# Reading a Helical Interface: Mutations Against a Methanogen Output Domain 1-Containing Protein

The surface covered here is a broad, mostly helical face of the target. Greasy and aromatic side chains dominate it, with lysines and arginines among them and a loop at either side. A binder must fill the nonpolar parts and answer the polar and charged ones.

The target is a methanogen output domain 1-containing protein from Candidatus Borrarchaeum sp., and the binder is a 94-residue minibinder of four helices. Nothing here was tested in the laboratory: the structures and the effects on binding are all model predictions.

Target sequence: MAKKMAIPWKFKYEFTMGGWTSNLKAYLYAIREKYGAEAALEIYERVNEMDDRIKNMTNTLKEVFKLEGNNGETFAQWWEVFWEITEMEYIIPERSKTFTRFEVLKCPWTTEPKDISVWCFLSLVGKIAKTINPQATLERPKAMCAGDPHCEYIFKLEE

Starting binder sequence: GAIEFLDYMIEGFKEAGKFFEEHLAPNFSEEEQAFVYEVIDFEIDFTKALKEAVQNDDLDKIVELLNKYPNFMQKKMEKSFQFPEFKEEVEELQ

Here is the predicted structure of the unmutated complex.
């Protein structure tokens, strides 16, 4: 019988649940294959509008990890926690209370086809940003799904 | 297509369960093992239900199912925060 070894929470989480966002993407891909990109995006928008799940997840992680404030630094810290839970590769070249720019170098969901690439921006990252601060704006100047070498997101908050 | 992809996902979840039972389970507490099996069983059952809804072109059922999946997983994510190893990581982030 193999000797029992200590296993960190990150591995236990990744094995058990670490792919759940990738599974959502896989389900979207399956629906896109049958119904087309426009219908798949409409279905996912209906799903996201039916409850506050993204808002609740955002606030839960903020509370559990004791992230303070509602600004660009809060947004950067929130994503650092989230990325430690997933296997995303990222950098945060600029971070401040009013301006946070980050680059995603490896997508956990594999590159999406261009015709459904907007889902991640509008239905996930955008809702996270608005939950942290309703007055914030989020831009996505670059997307791997659109052919760029990495994704880029910019969180802006006017003083 | 879509049906074959969903079948592939179902088989992947079953293989993950076999791998866990054969190689990882002794390193998880009994409560953690139950948690792993609960999640895997849900993923299999959910994917089968989605496959059926897609086969029947039941768009309202597809929306209903896709709404339930992230809700289940969010609740399980929150429960995983109760693992002792997670509390150790939170303390290290201070």
């Amino acid at each position: 019988m193999a000797k029992k070894m200590a296993i960190p929470w990150k591995f236990k989480y990744e094995f058990t649940m670490g792919g759940w966002t990738s599974n959502l993407k896989a389900y979207l891909y399956a629906i896109r294959e049958k119904y087309g990109a426009e219908a798949a995006l409409e279905i996912y928008e209906r799903v996201n509008e039916m409850d506050d799940r993204i808002k609740n997840m955002t606030n839960t992680l903020k509370e559990v990890f004791k992230l303070e404030g509602n600004n660009g630094e809060t947004f950067a810290q929130w994503w650092e926690v989230f990325w430690e839970i997933t296997e995303m590769e990222y950098i945060i070249p600029e971070r401040s209370k009013t301006f946070t720019r980050f680059e995603v170098l490896k997508c956990p969901w594999t590159t999406e086809p261009k015709d459904i690439s907007v889902w991640c921006f509008l239905s996930l990252v955008g809702k996270i940003a608005k939950t942290i601060n309703p007055q914030a704006t989020l831009e996505r100047p670059k997307a791997m799904c659109a052919g760029d070498p990495h994704c880029e997101y910019i969180f802006k908050l006017e003083e | 297509g879509a049906i074959e992809f969903l079948d592939y996902m179902i088989e992947g979840f079953k293989e993950a369960g076999k791998f866990f039972e054969e190689h990882l389970a002794p390193n998880f507490s009994e409560e953690e093992q139950a948690f792993v099996y609960e999640v895997i069983d849900f993923e299999i059952d959910f994917t089968k239900a989605l496959k059926e809804a897609v086969q029947n072109d039941d768009l309202d059922k597809i929306v209903e199912l896709l709404n339930k999946y992230p809700n289940f997983m969010q609740k399980k994510m929150e429960k995983s925060f109760q693992f002792p190893e997670f509390k150790e990581e939170v303390e290290e982030l201070q």

Each candidate changes the best design so far. Pause at each question before reading on.

## p.Pro26Glu, p.Asn27Met and p.Phe46Trp

At the end of binder helix 1, Pro26 makes slight contact with target Lys4, while Asn27 touches Lys4, Met5 and Ile7 and hydrogen-bonds to Met5's backbone. On helix 2, Phe46 packs against target Tyr27. What happens when all three change?

Prediction: the mutations weaken binding, so the starting design stays. Met27 keeps only Ile7, while Trp46 still covers Tyr27. Methionine's nonpolar side chain cannot replace asparagine's hydrogen bond, a likely part of the loss.

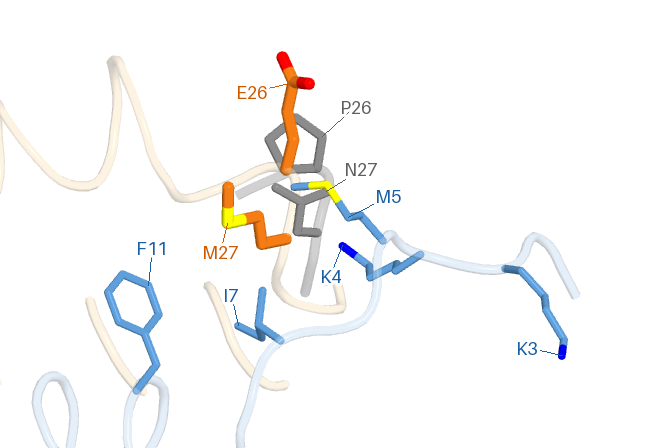
Binder p.Pro26Glu and p.Asn27Met near target Lys4, Met5 and Ile7, with old side chains gray, new ones orange and target residues blue. Only one of the repeated predictions is pictured each time, with dashes for its possible hydrogen bonds; the text follows the consensus of the predictions, so the two can differ.

## p.Leu6Phe, p.Phe19Val and p.Leu66Lys

Binder Leu6, on helix 1, packs on target Tyr27 and Ala30. Phe19 only grazes Phe15, and Leu66, on helix 3, sits against Val47. Can this patch take a larger ring, a smaller side chain and a positive charge?

Prediction: binding is weakened sharply, and the best design so far is unchanged. The model gives no reliable placement for this candidate, so its new contacts are unknown. Lysine's charge is probably a poor match for nonpolar Val47, though the three effects cannot be separated.

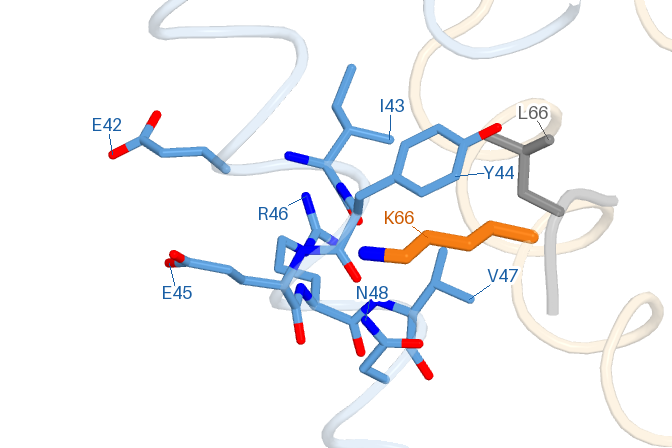
Binder p.Leu66Lys laid onto the earlier design's pose, near target Ile43, Arg46 and Val47.

## p.Phe13Leu, p.Pro26Glu and p.Phe35Leu

Binder Phe13 packs on target Asn23 from helix 1, and Pro26 lies near Lys4. Phe35, on helix 2, covers Thr16 and Met17. Does the interface need both rings?

Prediction: affinity is roughly unchanged, and the mutations are not kept. Leu13 just reaches Asn23, Glu26 has no lasting contact, and Leu35 keeps Thr16 but not Met17. Leucine is smaller yet still nonpolar, which may explain why so little is lost.

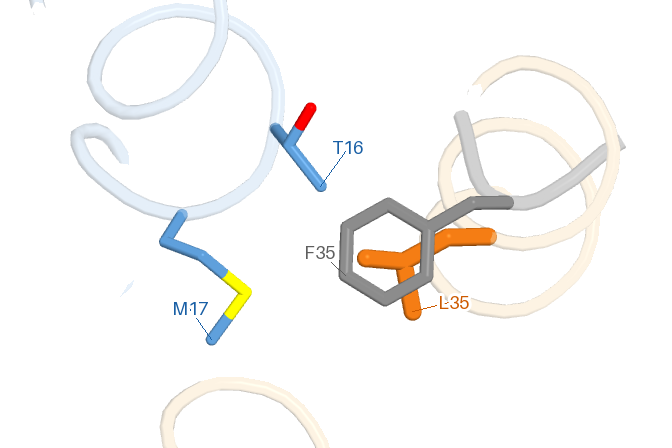
Binder p.Phe35Leu beside target Thr16 and Met17.

## p.Val39Gln and p.Glu89Trp

Val39, in the middle of binder helix 2, packs on target Thr16. Glu89, on helix 4, rests against Trp9. Would a longer polar side chain and a large aromatic one serve better?

Prediction: this pair is predicted to strengthen binding, and both mutations carry forward. Gln39 hydrogen-bonds to Thr16's backbone, and Trp89 spreads over Trp9, Glu84 and Ile85. Tryptophan's larger nonpolar surface probably suits this patch, but the pair was tested only together.

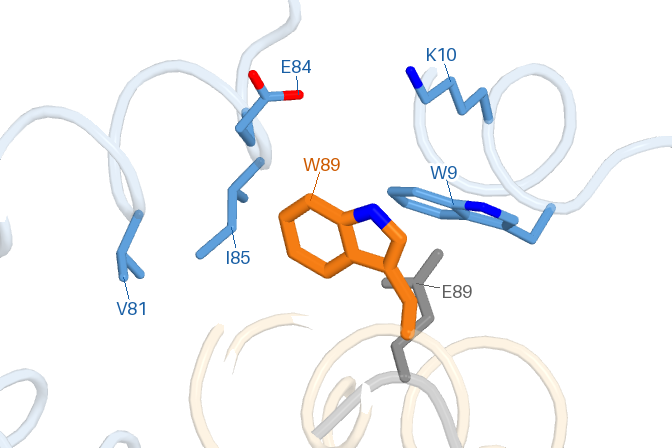
Binder p.Glu89Trp near target Trp9, Glu84 and Ile85.

## p.Phe5Leu, p.Asp57Asn and p.Asn67Ser

Binder Phe5 packs on target Ala26 from helix 1. In a loop, Asp57 forms a salt bridge with Lys34 and a hydrogen bond with Tyr35. Asn67, on helix 3, touches Met50 and hydrogen-bonds to Asp51. Which of these contacts can be trimmed?

Prediction: affinity decreases, and the best design so far stands. Leu5 shifts to Tyr29 and Ala30, and Asn57 keeps only the bond to Tyr35. Ser67 hardly reaches Asp51, plausibly because its side chain is shorter.

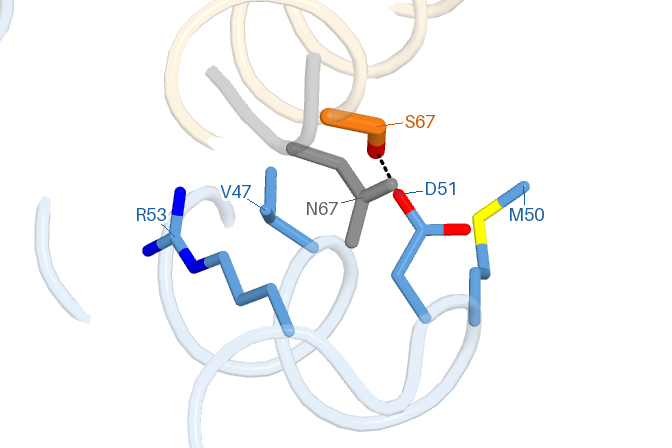
Binder p.Asn67Ser near target Val47, Met50 and Asp51.

## p.Phe13Tyr, p.Phe28Leu and p.Met73Tyr

Binder Phe13 packs on target Asn23, Phe28 on Lys12 from the loop after helix 1, and Met73 on Trp20 from helix 3. Do two tyrosines and a leucine fit here?

Prediction: the candidate is predicted to weaken binding and is dropped. Tyr13 only brushes Asn23 and Tyr27, and Leu28 loses the target altogether. Tyr73 still packs on Trp20. The smaller side chain at 28 may contribute, but no single mutation can be blamed.

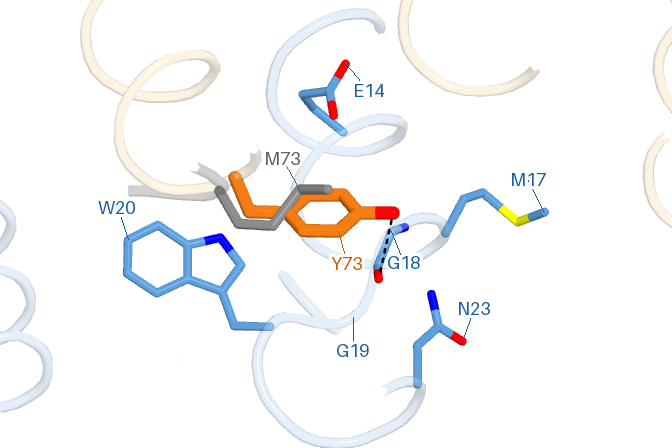
Binder p.Met73Tyr near target Met17, Trp20 and Asn23.

## p.Thr47Ile and p.Tyr69His

Binder Thr47, on helix 2, packs on target Tyr27 and hydrogen-bonds to it. Tyr69, on helix 3, covers Trp20, Leu24 and Tyr27. What if one gives up its hydroxyl and the other its large ring?

Prediction: predicted affinity decreases greatly, and neither mutation is kept. Ile47 still packs on Tyr27 without the hydrogen bond, while His69 touches only Tyr27. Histidine is smaller and more polar than tyrosine, which may leave Trp20 and Leu24 poorly covered.

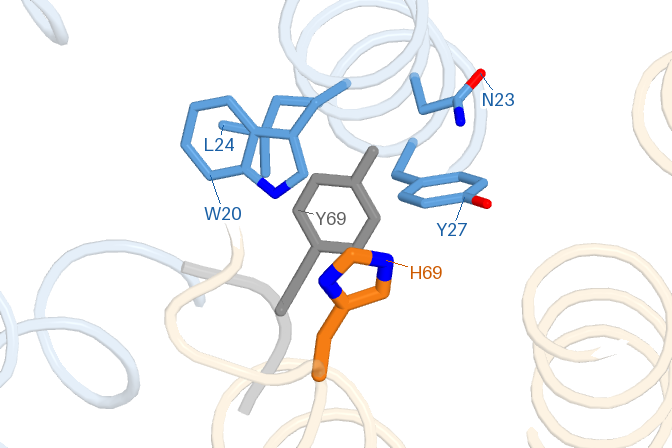
Binder p.Tyr69His near target Trp20, Leu24 and Tyr27.

## p.Asn67Phe, p.Glu78Lys and p.Leu93Phe

Binder Asn67 packs on target Met50 and hydrogen-bonds to Asp51. Glu78, also on helix 3, touches Thr60, and Leu93, on helix 4, touches Phe65 and Glu84. Is more bulk worth having?

Prediction: binding is weakened, and the best design so far remains. Phe67 adds contact with Arg53, Lys78 keeps Thr60, and Phe93 gains Glu80 and Val81. More contact does not help here, perhaps because phenylalanine cannot keep the hydrogen bond to Asp51.

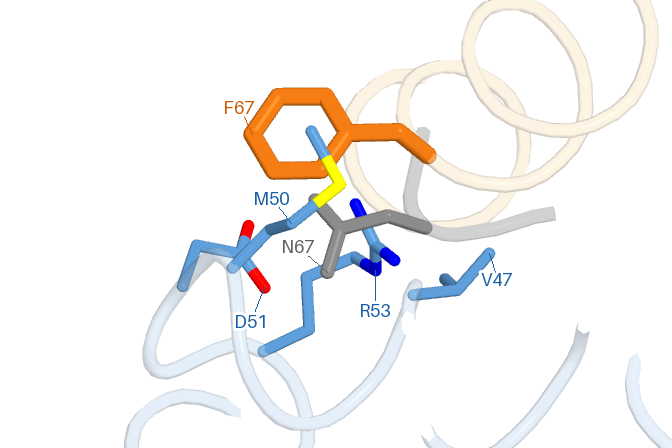
Binder p.Asn67Phe near target Met50, Asp51 and Arg53.

## p.Glu32Val, p.Asn71His and p.Phe81Leu

Binder Glu32, on helix 2, forms a salt bridge with target Lys12. On helix 3, Asn71 grazes Arg53 and Phe81 fills a pocket of Leu61, Val64, Phe65 and Ile85. Can the charge and the ring both go?

Prediction: a large loss of affinity, with nothing carried forward. This candidate has no dependable modelled pose, so the new contacts cannot be read. Uncharged valine cannot pair with Lys12, which is one likely cause among three mutations.

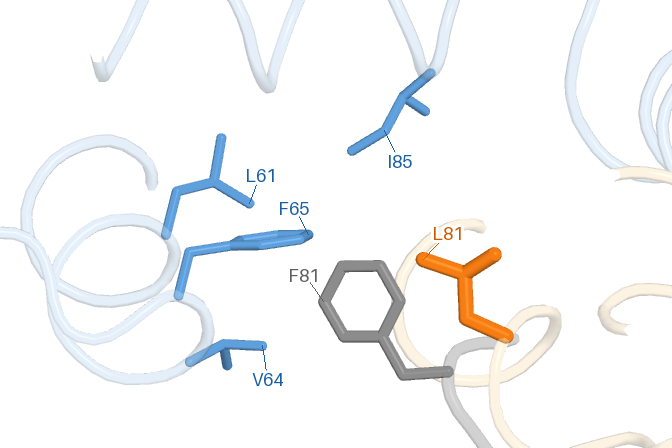
Binder p.Phe81Leu laid onto the earlier design's pose, near target Leu61, Val64, Phe65 and Ile85.

## p.Phe28Tyr, p.Pro70Gln and p.Phe81Trp

Binder Phe28 packs on target Lys12, and Pro70, on helix 3, packs on Arg53. Phe81 lies among Leu61, Val64, Phe65 and Ile85. How do a hydroxyl, a longer polar side chain and a bigger ring fare?

Prediction: together they strengthen binding greatly, and all three carry forward. Tyr28 now meets Met5, Ala6 and Ile7. Gln70 hydrogen-bonds to Trp20 and also touches Leu24 and Arg53, while Trp81 gains Met57 and Thr60. Larger, better-matched side chains probably help, though the shares are unknown.

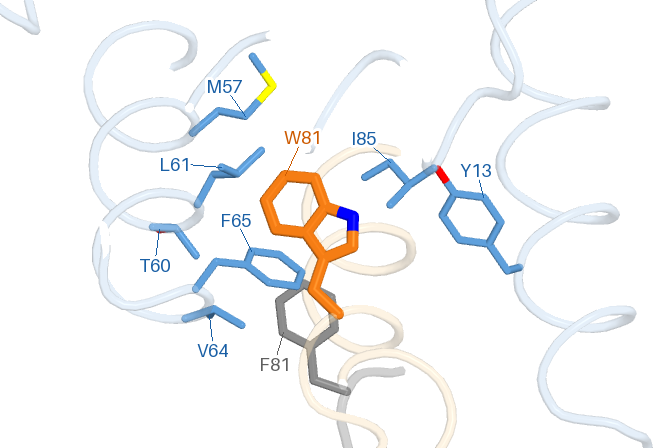
Binder p.Phe81Trp near target Met57, Thr60, Leu61, Phe65 and Ile85.

## p.Gly1Thr, p.Glu43Ile and p.Leu93Asn

Binder Gly1 barely meets target Glu33. Glu43, on helix 2, hydrogen-bonds to Asn23, and Leu93 packs on Glu84. Would a greasier residue at 43 and a polar one at 93 be tolerated?

Prediction: affinity decreases, so the best design so far holds. Ile43 only skims Asn23 and Tyr27, and Thr1 and Asn93 make no stable contact. Isoleucine's side chain cannot hydrogen-bond to Asn23, a plausible part of the cost.

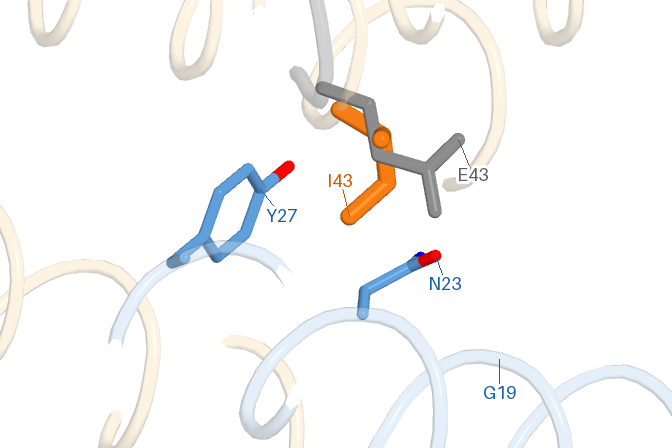
Binder p.Glu43Ile near target Asn23 and Tyr27.

## p.Ala2Ser, p.Asn67Gln and p.Gln74Glu

Binder Ala2 packs on target Ala30, and Asn67 holds Met50 and Asp51. Gln74, on helix 3, touches Trp20, Arg53 and Met57 and hydrogen-bonds to Arg53's backbone. Are these close substitutes interchangeable?

Prediction: binding is weakened severely, and none is kept. Ser2 gains hydrogen bonds, but Gln67 moves to Val47, and Glu74 loses Met57 and its hydrogen bond. Those losses point the right way, yet the contacts do not fully explain so large a drop.

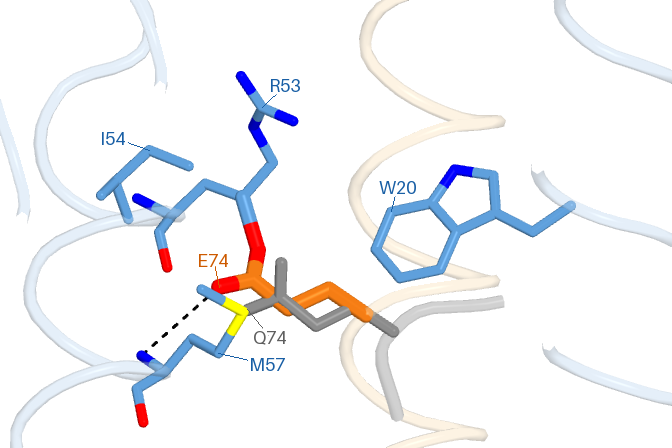
Binder p.Gln74Glu near target Trp20, Arg53 and Met57.

## p.Asn27Asp, p.Val54Ile and p.Met73Tyr

Binder Asn27 packs on target Met5 and pairs with it backbone to backbone. Val54, at the end of helix 2, packs on Lys34 and its backbone hydrogen-bonds to Tyr35. Met73 packs on Trp20. Does this set, with tyrosine at 73 again, improve matters?

Prediction: the candidate is predicted to strengthen binding, and all three mutations carry forward. Asp27 keeps both Met5 contacts, Ile54 still packs on Lys34, and Tyr73 adds Thr16 to Trp20. Tyrosine's aromatic ring may suit Trp20, but its separate effect is untested.

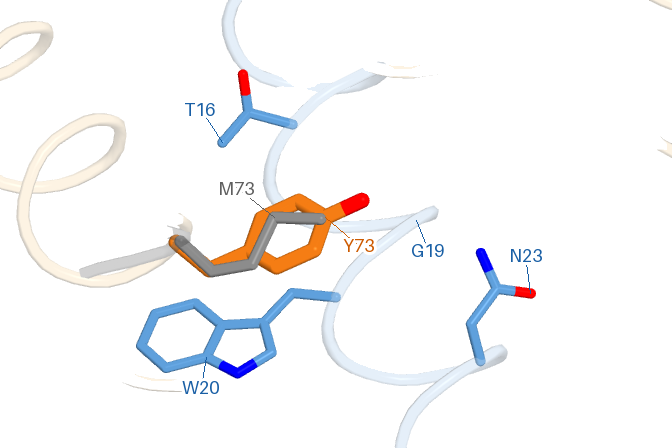
Binder p.Met73Tyr near target Thr16 and Trp20.

## p.Pro26Glu, p.Tyr73Met and p.Phe86His

Binder Pro26 now hydrogen-bonds to target Lys4 through its backbone. Tyr73 covers Thr16 and Trp20, and Phe86, on helix 4, packs on Trp9, Tyr13, Phe65 and Ile85. What follows from replacing them?

Prediction: binding is weakened, and the mutations are set aside. Glu26 loses its contact, Met73 keeps only Trp20, and His86 keeps only Trp9 and Ile85. Histidine is smaller and more polar, probably a poorer filler for this aromatic patch.

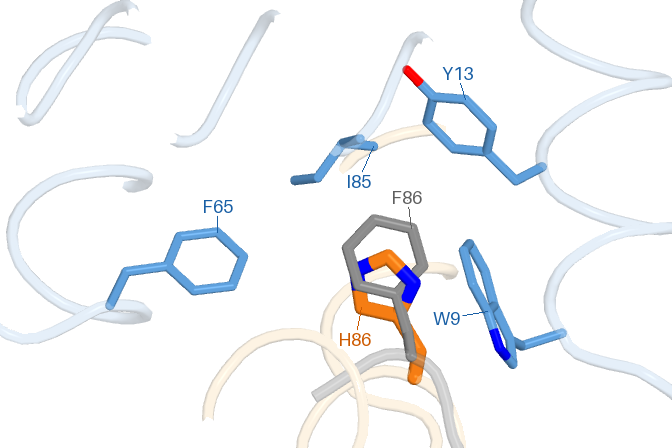
Binder p.Phe86His near target Trp9, Tyr13, Phe65 and Ile85.

## p.Leu66Met and p.Tyr69Glu

Binder Leu66 packs on target Val47, and Tyr69 on Trp20, Leu24 and Tyr27. Could a flexible side chain and a negative charge replace them?

Prediction: predicted affinity decreases, and the best design so far stays. Met66 actually gains Tyr27 and Ile31, but Glu69 keeps only Tyr27. A charged group is likely a poor substitute for an aromatic ring against Trp20 and Leu24.

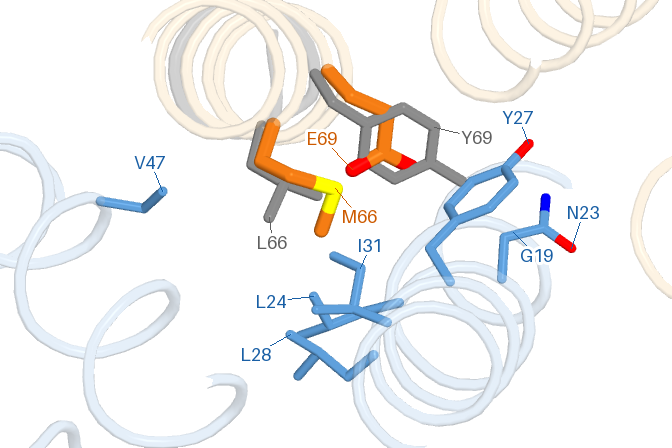
Binder p.Leu66Met and p.Tyr69Glu near target Leu24, Tyr27, Ile31 and Val47.

## p.Asp27Glu, p.Tyr73Met and p.Trp89Glu

Binder Asp27 holds target Met5, Tyr73 covers Thr16 and Trp20, and Trp89 spans Trp9, Lys10, Tyr13 and Ile85. Does the interface survive a longer acid at 27 and the loss of two rings?

Prediction: the trio is predicted to weaken binding and goes no further. Glu27 barely touches Lys4 and Met5, Met73 keeps Trp20, and Glu89 keeps only Trp9. Losing tryptophan's broad nonpolar surface probably contributes.

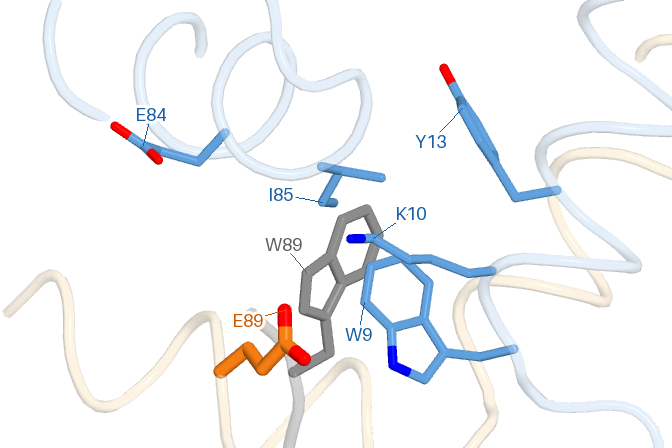
Binder p.Trp89Glu near target Trp9, Lys10, Tyr13 and Ile85.

## p.Phe35Pro, p.Ile54Val and p.Tyr69Val

Binder Phe35 packs on target Lys12 and Phe15, Ile54 on Lys34, and Tyr69 on Trp20, Leu24 and Tyr27. Can smaller nonpolar residues do the same work?

Prediction: affinity decreases, and nothing is carried forward. Pro35 hardly meets Lys12, Val54 keeps Lys34, and Val69 only grazes Tyr27. Valine is probably too small to cover what tyrosine covers.

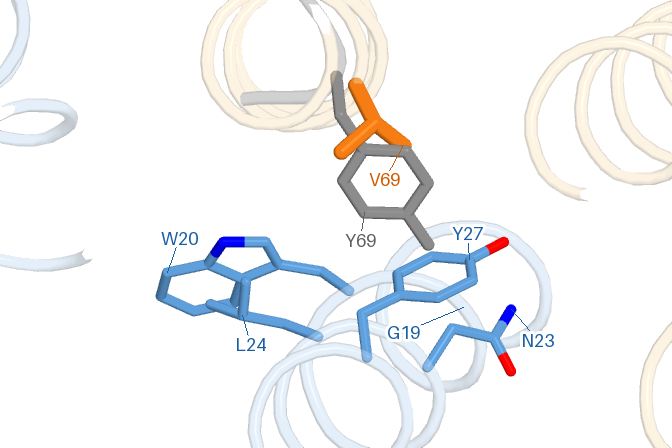
Binder p.Tyr69Val near target Trp20, Leu24 and Tyr27.

## p.Leu59Trp, p.Asn67Gln and p.Val90Leu

Binder Leu59, at the start of helix 3, packs on target Tyr35. Asn67 holds Met50 and Asp51, and Val90, on helix 4, packs on Phe65 and Ile85. Do three larger side chains add grip?

Prediction: binding is weakened, leaving the best design so far in place. Trp59 gains Ala39 and Ile43, and Leu90 keeps its contacts, but Gln67 swaps Met50 and Asp51 for Val47. The longer side chain at 67 may fit less well.

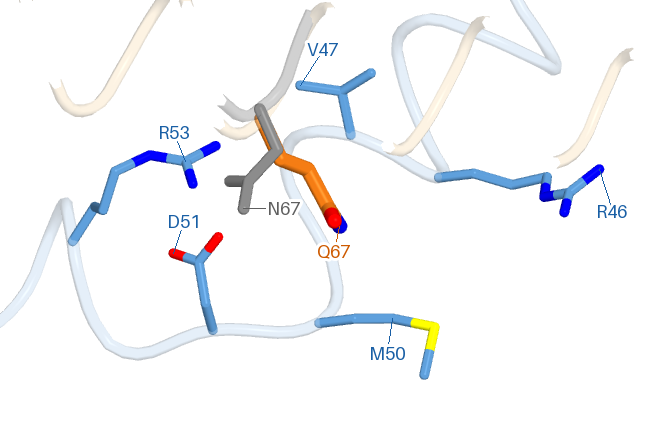
Binder p.Asn67Gln near target Val47, Met50 and Asp51.

## The overall best design

The overall best is the candidate that introduced p.Asn27Asp, p.Val54Ile and p.Met73Tyr, on top of p.Val39Gln, p.Glu89Trp, p.Phe28Tyr, p.Pro70Gln and p.Phe81Trp. Its predicted affinity is far higher than the starting design's.

Final binder sequence: GAIEFLDYMIEGFKEAGKFFEEHLAPDYSEEEQAFVYEQIDFEIDFTKALKEAIQNDDLDKIVELLNKYQNFYQKKMEKSWQFPEFKEWVEELQ

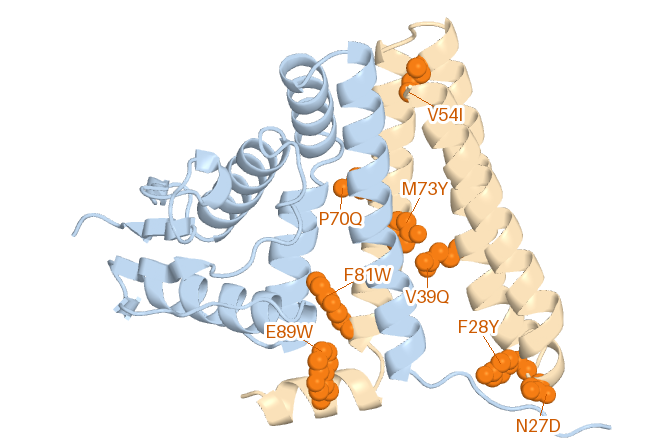
The whole final complex, with the target pale blue, the binder pale orange and the side chains that differ from the start shown as orange spheres.

## What this target wants from a binder

The predictions favor broad aromatic side chains on binder helices 3 and 4. Tyr69 covers target Trp20, Leu24 and Tyr27, and every set replacing it with histidine, glutamate or valine scores lower. Trp81, Phe86 and Trp89 cover the patch around target Trp9, Phe65 and Ile85, where smaller or charged replacements accompany losses. Tyr73 is less certain: it appears in both a weaker and a stronger set.

Polar side chains matter where they have a partner. Asn67 is the clearest case: serine, phenylalanine and glutamine all lose its hydrogen bond to target Asp51, always in weaker sets. Glu32 facing Lys12, Glu43 near Asn23, Thr47 on Tyr27, and Gln70 and Gln74 around Trp20 and Arg53 also appear worth keeping. At position 27, a short polar residue, asparagine or aspartate, holds Met5 better than methionine or glutamate.

The predictions advise against placing charge on nonpolar patches, shrinking the central rings, or adding bulk at the cost of a hydrogen bond. Because mutations were always combined, these remain leads to test singly, not settled rules.